User: The target is ribosomal protein L27 from Hamiltosporidium.

Target sequence: MIFKKNMFVVMTRGRFAGCKATVIKADENSDRVVVAGIAKVPKFSDKEEKVLKKRMNVFVKKINKIHLLATRYKGDTGISNINFDGAFESPASKKTAVMQVTKVFETALINKKVPWLFQKLDLN

Starting nanobody, numbered sequentially along the chain: QVQLQESGGGLVQAGGSLRLSCAASGNTDGVGEMGWYRQAPGKEREFVAAIDLGGNILYADSVKGRFTISRDNAKNTVYLQMNSLKPEDTAVYYCASNLGLYWGQGTQVTVSS

Predicted starting complex, target first:
């Protein structure tokens, strides 16, 4: 299976099993890919248009391809403009990457881009 | 356009087995993941199982150990082997591709006690 940037996938293992994600970095010569995914989508505020009640709960993980369920569905959430080089070199650099993706995903949710990513796949 | 056609549904006693099939046709180049969802009367449609082109699999917790999904890539066909069936498994079973981008018409499974 060839993984490409902006492909939509689902986590099959671990704490985030069932969570939807997008491929942010892939190398066809590696068993691993970097994905950005959503653990929890917040609700919109009742008081203000286009305002979320809470920060979206986002993860960024380097993971073996065998732990992903791959679709052929693709969409640009806005992650194309984020540089992920060095994102896993320290806890601080990973936290920065997660925050950058979180803001991009929140903007995509608010603007109704790529709505599939923000719809739950409920395993329970 | 992708067309999905389910078959193999029916009436079975609790503890029994059924095997569902779903064949994809049309423009199948865009078919990646294939899987099964089900909807019981008065309930929301729920995920059952999915398998991607590479053979990676995801099951809903309620069916693990009892259901087995498989696929034949040459035939663009996915199968759901359902063992140890319970009355709670009674539903219309829908085939889907790419986690619900394409849907079949559904096949009824009824498990009697």
């Amino acid at each position: 299976m060839i993984f490409k940037k902006n492909m939509f996938v689902v986590m099959t293992r671990g704490r985030f099993a069932g969570c939807k994600a997008t491929v942010i970095k892939a190398d066809e010569n590696s068993d691993r890919v970097v994905v950005a995914g959503i653990a929890k989508v917040p609700k919109f505020s009742d008081k203000e248009e286009k305002v979320l009640k809470k920060r979206m709960n986002v993860f960024v993980k380097k993971i073996n391809k065998i732990h992903l369920l791959a679709t052929r569905y693709k969409g640009d959430t806005g992650i194309s403009n984020i540089n992920f080089d060095g994102a896993f070199e320290s806890p601080a650099s990973k936290k920065t990457a997660v925050m950058q993706v979180t803001k991009v995903f929140e903007t995509a949710l608010i603007n109704k881009k790529v709505p599939w990513l923000f719809q739950k796949l409920d395993l329970n | 356009q992708v067309q999905l056609q389910e078959s193999g549904g029916g009436l079975v006693q609790a503890g029994g087995s059924l095997r569902l099939s779903c064949a994809a046709s049309g423009n199948t180049d865009g078919v990646g993941e294939m899987g099964w969802y089900r909807q019981a009367p008065g309930k929301e449609r729920e995920f059952v199982a999915a398998i991607d082109l590479g053979g990676n699999i995801l099951y809903a917790d309620s069916v693990k150990g009892r259901f087995t999904i498989s696929r034949d890539n040459a035939k663009n066909t996915v199968y759901l082997q359902m063992n140890s069936l319970k009355p709670e498994d009674t539903a219309v079973y829908y085939c889907a591709s790419n986690l619900g981008l394409y849907w079949g018409q559904g096949t009824q499974v009824t498990v009697s006690s």

Expert: All structures and binding changes here come from computational prediction, with nothing measured in the lab.

User: Would the G32A variant bind the target less well than the starting design?

Expert: Yes, it is predicted to bind far less well. Gly32, in CDR1, only grazes the target's Arg72, yet with alanine the complex cannot be placed reliably. The loop may need glycine's small size or backbone freedom.

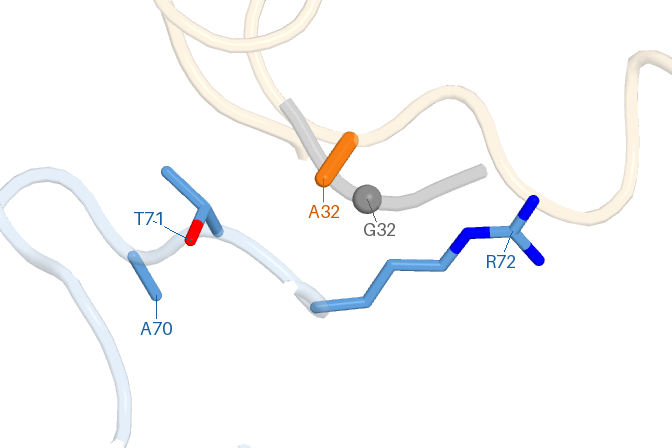
G32A near the target's Ala70, Thr71 and Arg72, with the old side chain gray, the new one orange and target residues blue. The close-ups each come from a single predicted structure, whose polar contacts are dashed; only those that persist from model to model count as bonds in the text.

User: If L101I went into the binder, would the complex be more or less stable?

Expert: More stable, by prediction. Leu101 in CDR3 has no consistent partner, whereas isoleucine rests against the target's Tyr73. Branching closer to the backbone may suit that aromatic surface. L101I joins the baseline.

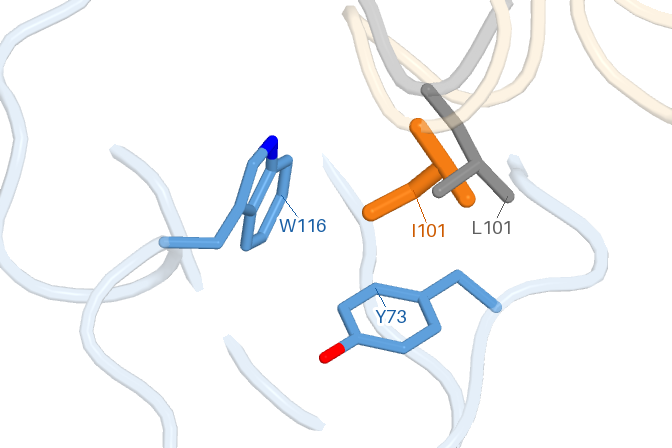
L101I with the target's Tyr73 and Trp116.

User: Would ordering G32N give me a better binder than I have now?

Expert: No, a much worse one is expected. Glycine's light touch on the target's Arg72 gives way to an uncertain binding mode. Polar asparagine fares like nonpolar alanine, suggesting that any side chain is hard to accommodate here.

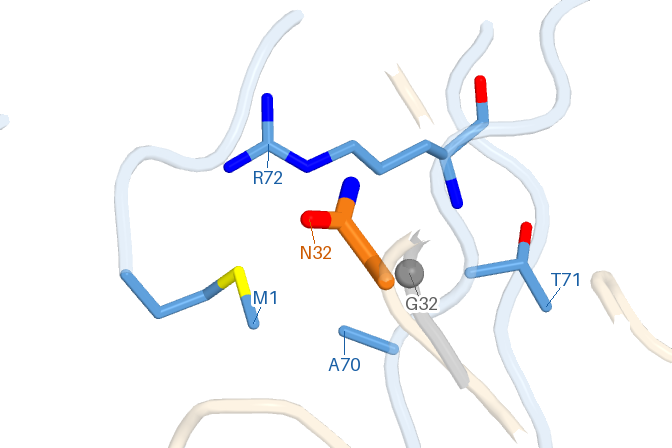
G32N laid onto the earlier pose, near the target's Ala70, Thr71 and Arg72.

User: Would N56V bind less well than the baseline?

Expert: No, it is predicted to bind better. Asn56 in CDR2 hydrogen-bonds to the target's backbone at Lys65 and Leu68 and leans on Ile66. Valine keeps only the Ile66 contact. A nonpolar neighbour for Ile66 may be worth more than those bonds, which compete with water. N56V is carried forward.

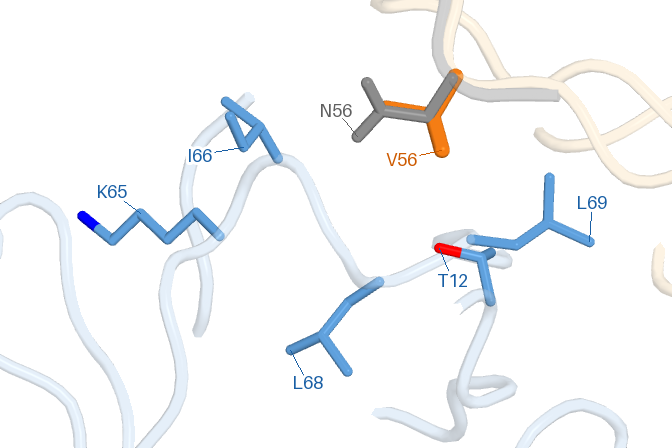
N56V with the target's Lys65, Ile66, Leu68 and Leu69.

User: Would E33A make the complex more or less stable?

Expert: Far less stable, as modelled. Glu33 in CDR1 lies against the target's Leu69 and Thr71, and shortening it leaves no dependable docking arrangement. This baseline may rely on the surface that glutamate covers.

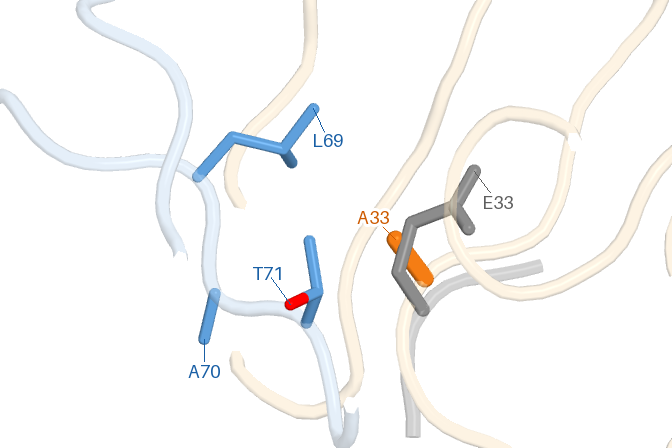
E33A with the target's Leu69, Ala70 and Thr71.

User: Would ordering V31S, E33F and V56W together give me a better binder?

Expert: No, a far worse one is predicted. In the baseline, Val31 brushes the target's Arg72, Glu33 meets Leu69 and Thr71, and Val56 meets Ile66. The variant has no clear placement. The large rings might crowd the interface, but no single edit can be blamed.

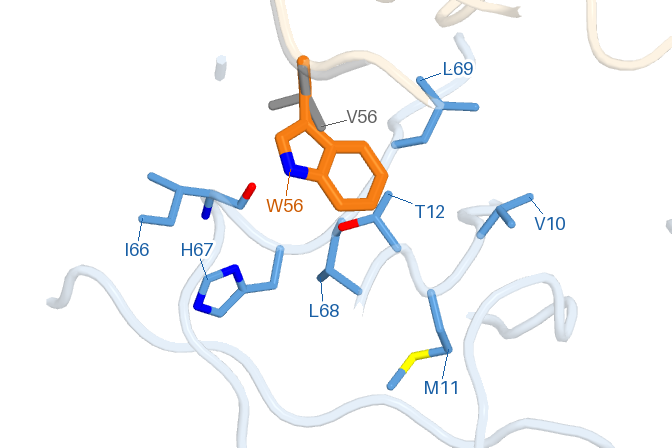
V56W laid onto the earlier pose, near the target's Thr12, Ile66 and Leu69.

User: Would D29K bind less well than the baseline?

Expert: Yes, far less well by prediction. The backbone at this CDR1 position still hydrogen-bonds to the target's Arg72, but the binder's Ala50 loses the target's Leu69, and its Val56 loses Ile66. A positive charge may be unwelcome near arginine, though the local contacts show no clear cause.

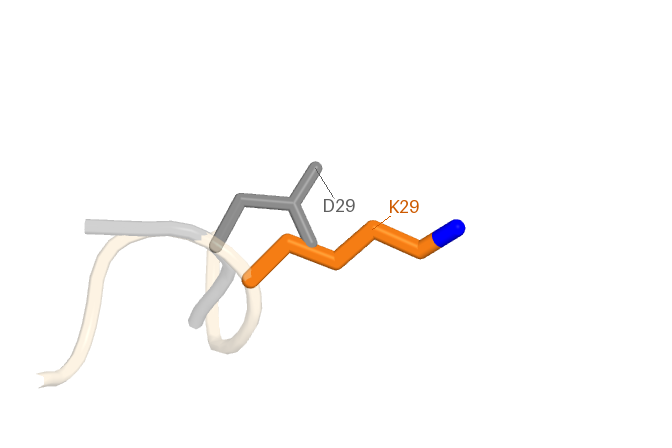
D29K with the old binder laid onto the new pose and no target residue close enough to draw.

User: With D52W, would the complex be more or less stable?

Expert: Much less stable, as computed. Asp52 in CDR2 sits against the target's Leu69 and Ala70 and hydrogen-bonds to the Ala70 backbone. Tryptophan finds no lasting partner, and the binder docks differently. This spot probably needs a compact hydrogen-bond acceptor.

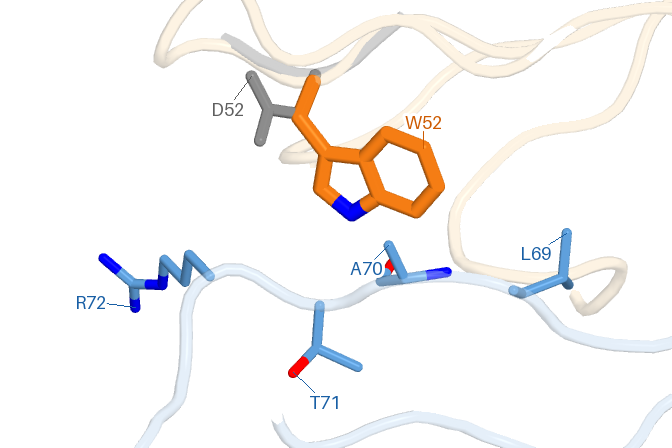
D52W with the old binder laid onto the new pose, showing the target's Leu69 through Arg72.

User: Would ordering Y59E give me a better binder?

Expert: No, an equivalent one is expected. Either residue only skims the target's Leu123, so this side chain probably contributes little. The binder's Leu58 gains the target's Leu69, while its Val56 loses Ile66. The baseline keeps Tyr59.

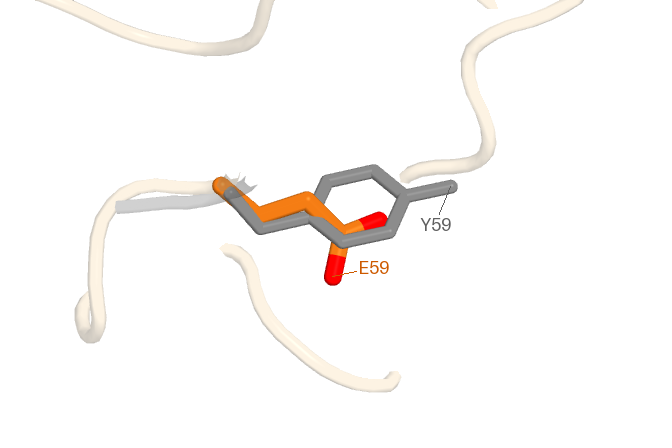
Y59E, with no target residue close enough to draw.

User: Would a variant with G30S, E33T and I51L bind less well?

Expert: Yes, it is predicted to bind much less well. Gly30 and Ile51 have only glancing contacts, with the target's Arg72 and Leu69 respectively, while Glu33 covers Leu69 and Thr71. No trustworthy arrangement emerges for the variant. Losing Glu33 is a plausible cause, but is not isolated here.

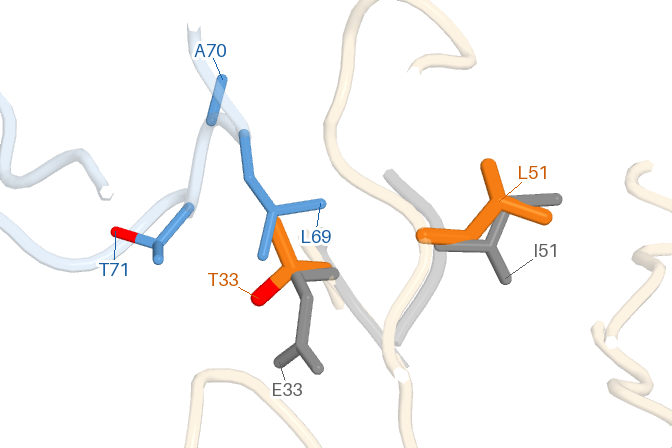
E33T and I51L laid onto the earlier pose, near the target's Leu69, Ala70 and Thr71.

User: Would L53I make the complex more or less stable?

Expert: About equally stable, as modelled. Leu53 in CDR2 touches the target's Met1 and Arg72, and isoleucine keeps only Arg72. The Met1 contact therefore looks dispensable. Leu53 stays.

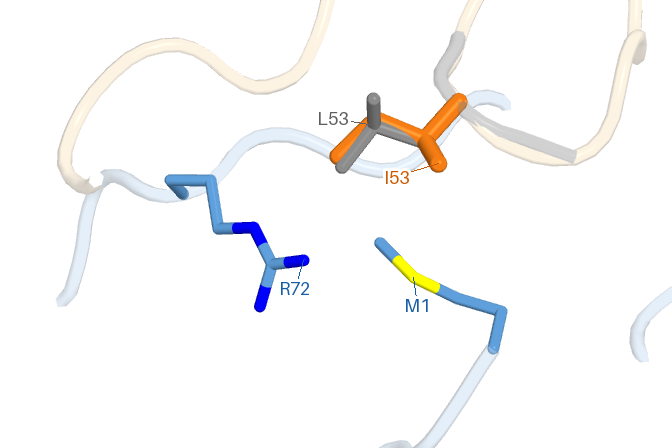
L53I with the target's Met1 and Arg72.

User: Would ordering the reversal, I101L, give me a better binder?

Expert: No, a worse one is predicted. Leucine now reaches the target's Tyr73 too, and the binder's Leu99 gains the target's Leu69, so the contacts don't explain the drop. Still, both comparisons favor isoleucine, perhaps for its more constrained shape.

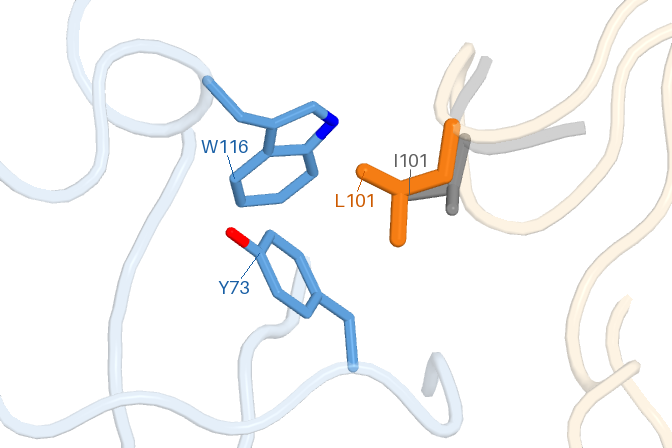
I101L with the target's Tyr73 and Trp116.

User: Would D52V bind less well than the baseline?

Expert: Yes, far less well by prediction. Asp52's hold on the target's Leu69 and Ala70 gives way to an unresolved binding mode. Valine is close to aspartate in size but cannot bond to the Ala70 backbone, which suggests that polarity matters beyond fit.

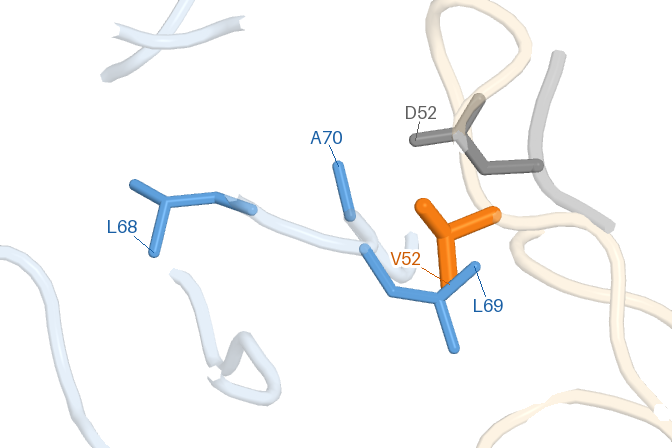
D52V laid onto the earlier pose, near the target's Leu68, Leu69 and Ala70.

User: If I57N, L58F and L99I went in together, would the complex be more or less stable?

Expert: Far less stable, as computed. Ile57 just reaches the target's Thr12, and Leu58 lies against Thr12 and Leu123. Leu99 in CDR3 nestles among the target's Val10, Thr71 and Trp116, its backbone hydrogen-bonding to Trp116. The variant cannot be docked with confidence. Reshaping either leucine could spoil a close fit, but the effects can't be separated.

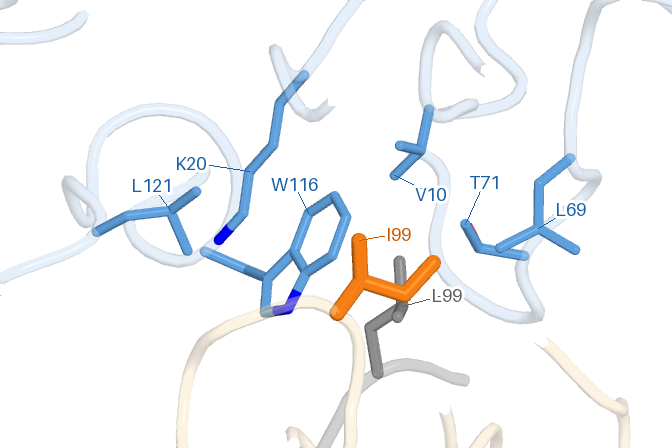
L99I with the target's Val10, Thr71, Trp116 and Leu121.

User: Would ordering G32N, D52L and I101L together give me a better binder?

Expert: No, a much worse one is expected. Gly32 borders the target's Arg72, Asp52 bonds to Ala70 and Ile101 meets Tyr73, and the variant has no reliable placement. G32N and I101L are each unfavorable alone, and leucine cannot make aspartate's hydrogen bond, so all could contribute.

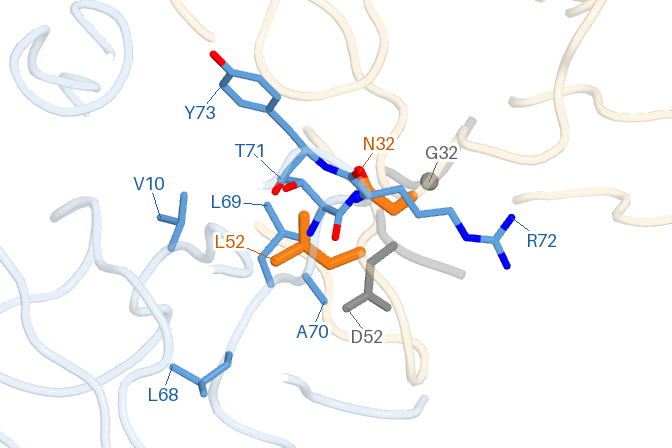
D52L and G32N laid onto the earlier pose, near the target's Leu69 through Tyr73.

User: Would V31Y bind less well than the baseline?

Expert: Yes, it is predicted to bind far less well. Val31 grazes the target's Arg72, whereas tyrosine finds no stable contact. The binder's Val56 gains the target's Leu69, but the backbone bond from the binder's Asp29 to Arg72 disappears. The ring may shift CDR1 out of position.

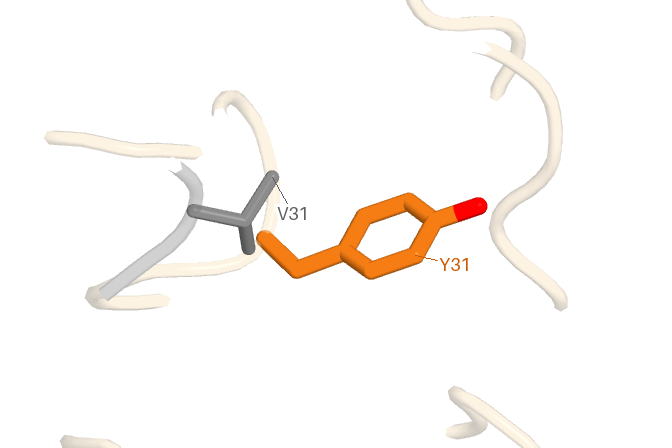
V31Y, with no target residue close enough to draw.

User: Would G30N make the complex more or less stable?

Expert: About equally stable, as modelled. Both residues merely brush the target's Arg72. Unlike position 32, this spot appears to have room for a side chain. The baseline is unchanged.

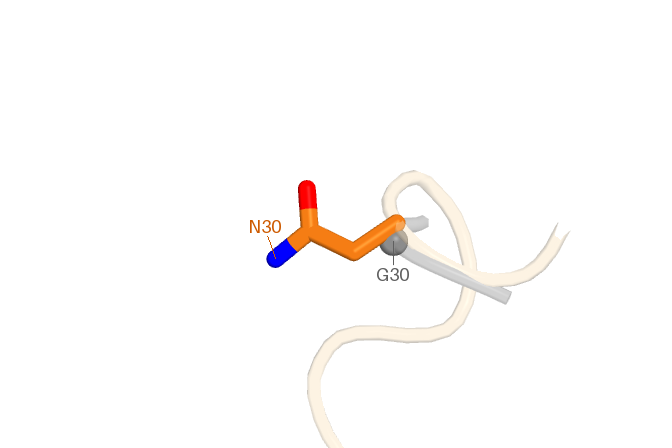
G30N, with no target residue close enough to draw.

User: Would ordering G30I, E33A and N98D together give me a better binder?

Expert: Yes, a better one is predicted, and it becomes the baseline. Ile30, like glycine, only skims the target's Arg72. Ala33 lightly touches the target's Leu69, Ala70 and Thr71, where glutamate pressed against Leu69 and Thr71.

In CDR3, Asp98 keeps asparagine's contact with the target's Thr71 and its hydrogen bond to the Arg72 backbone. It stops resting against Arg72 and Tyr73, and its own backbone gains a bond to Trp116. Elsewhere, the binder's Val56 moves from the target's Ile66 to Leu69, while its Ala50 loses Leu69 and its Leu53 loses Met1.

E33A alone is strongly unfavorable, so context matters. Perhaps Asp98 replaces the negative charge lost with Glu33 near the target's Arg72, but no edit can be credited individually.

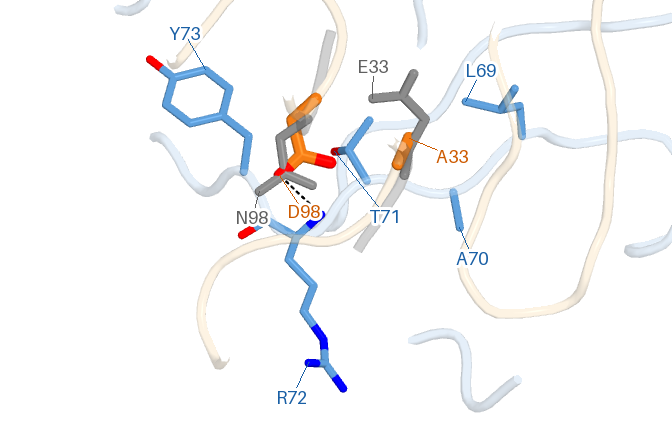
N98D and E33A with the target's Leu69 through Tyr73.

User: Would a variant with D29S, L53F and V56A bind less well than the baseline?

Expert: No, about as well by prediction. Ser29 keeps the backbone bond to the target's Arg72, Phe53 lies against Arg72 as leucine does, and the binder's Val31 gains a backbone bond to it. Ala56 only brushes the target's Leu68 and Leu69, where valine sits firmly against Leu69. Gains and losses may cancel, and these edits are not kept.

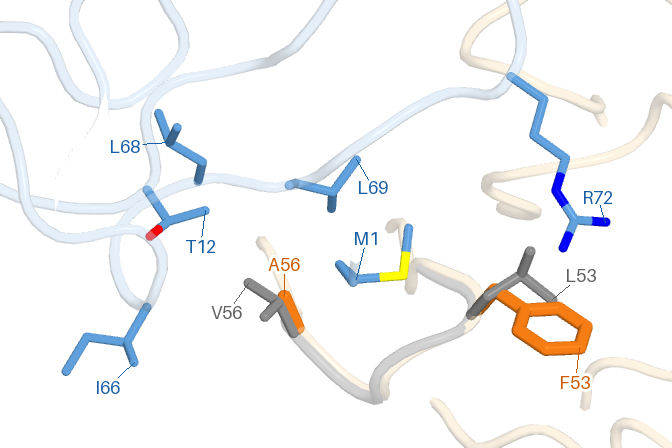
V56A and L53F with the target's Leu68, Leu69 and Arg72.

User: Which design comes out best, and what does this target want?

Expert: The best carries G30I, E33A, N56V, N98D and L101I. It is predicted to bind far better than the starting design, with a confidently modelled interface.

Final sequence: QVQLQESGGGLVQAGGSLRLSCAASGNTDIVGAMGWYRQAPGKEREFVAAIDLGGVILYADSVKGRFTISRDNAKNTVYLQMNSLKPEDTAVYYCASDLGIYWGQGTQVTVSS

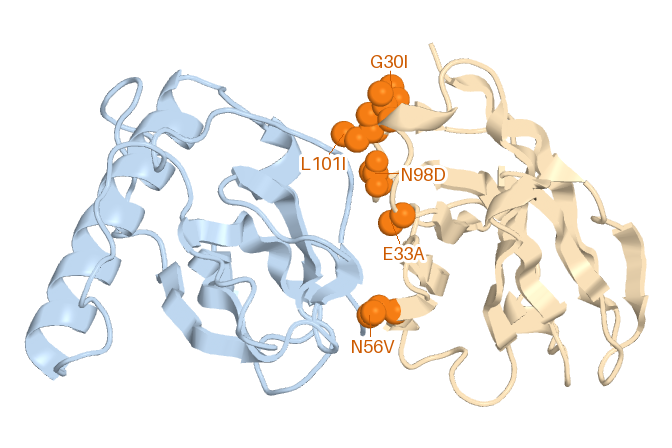
The whole final complex, with the target pale blue, the binder pale orange and side chains that differ from the start as orange spheres.

The predictions favor short polar side chains that bond to the target's backbone: Asp52 to Ala70, and Asp98 to Arg72. The binder's own backbone adds bonds from Asp29 to Arg72, Asp61 to Leu123, and Leu99 to Trp116.

Around these, they favor medium-sized nonpolar residues: Val56 on the target's Leu69, Leu58 on Thr12 and Leu123, Leu99 on Val10, Trp116 and Leu121, and Ile101 on Tyr73 and Trp116. The framework's Tyr37 and Phe47 cover the target's Leu121, with Phe47 also reaching Leu123, though neither is varied.

Binder positions 30, 53 and 59 look tolerant. The predictions argue against replacing Gly32, putting bulky or nonpolar residues at 52, and introducing lysine at 29 or tyrosine at 31. Removing Glu33 is favored only as alanine in the company of Ile30 and Asp98.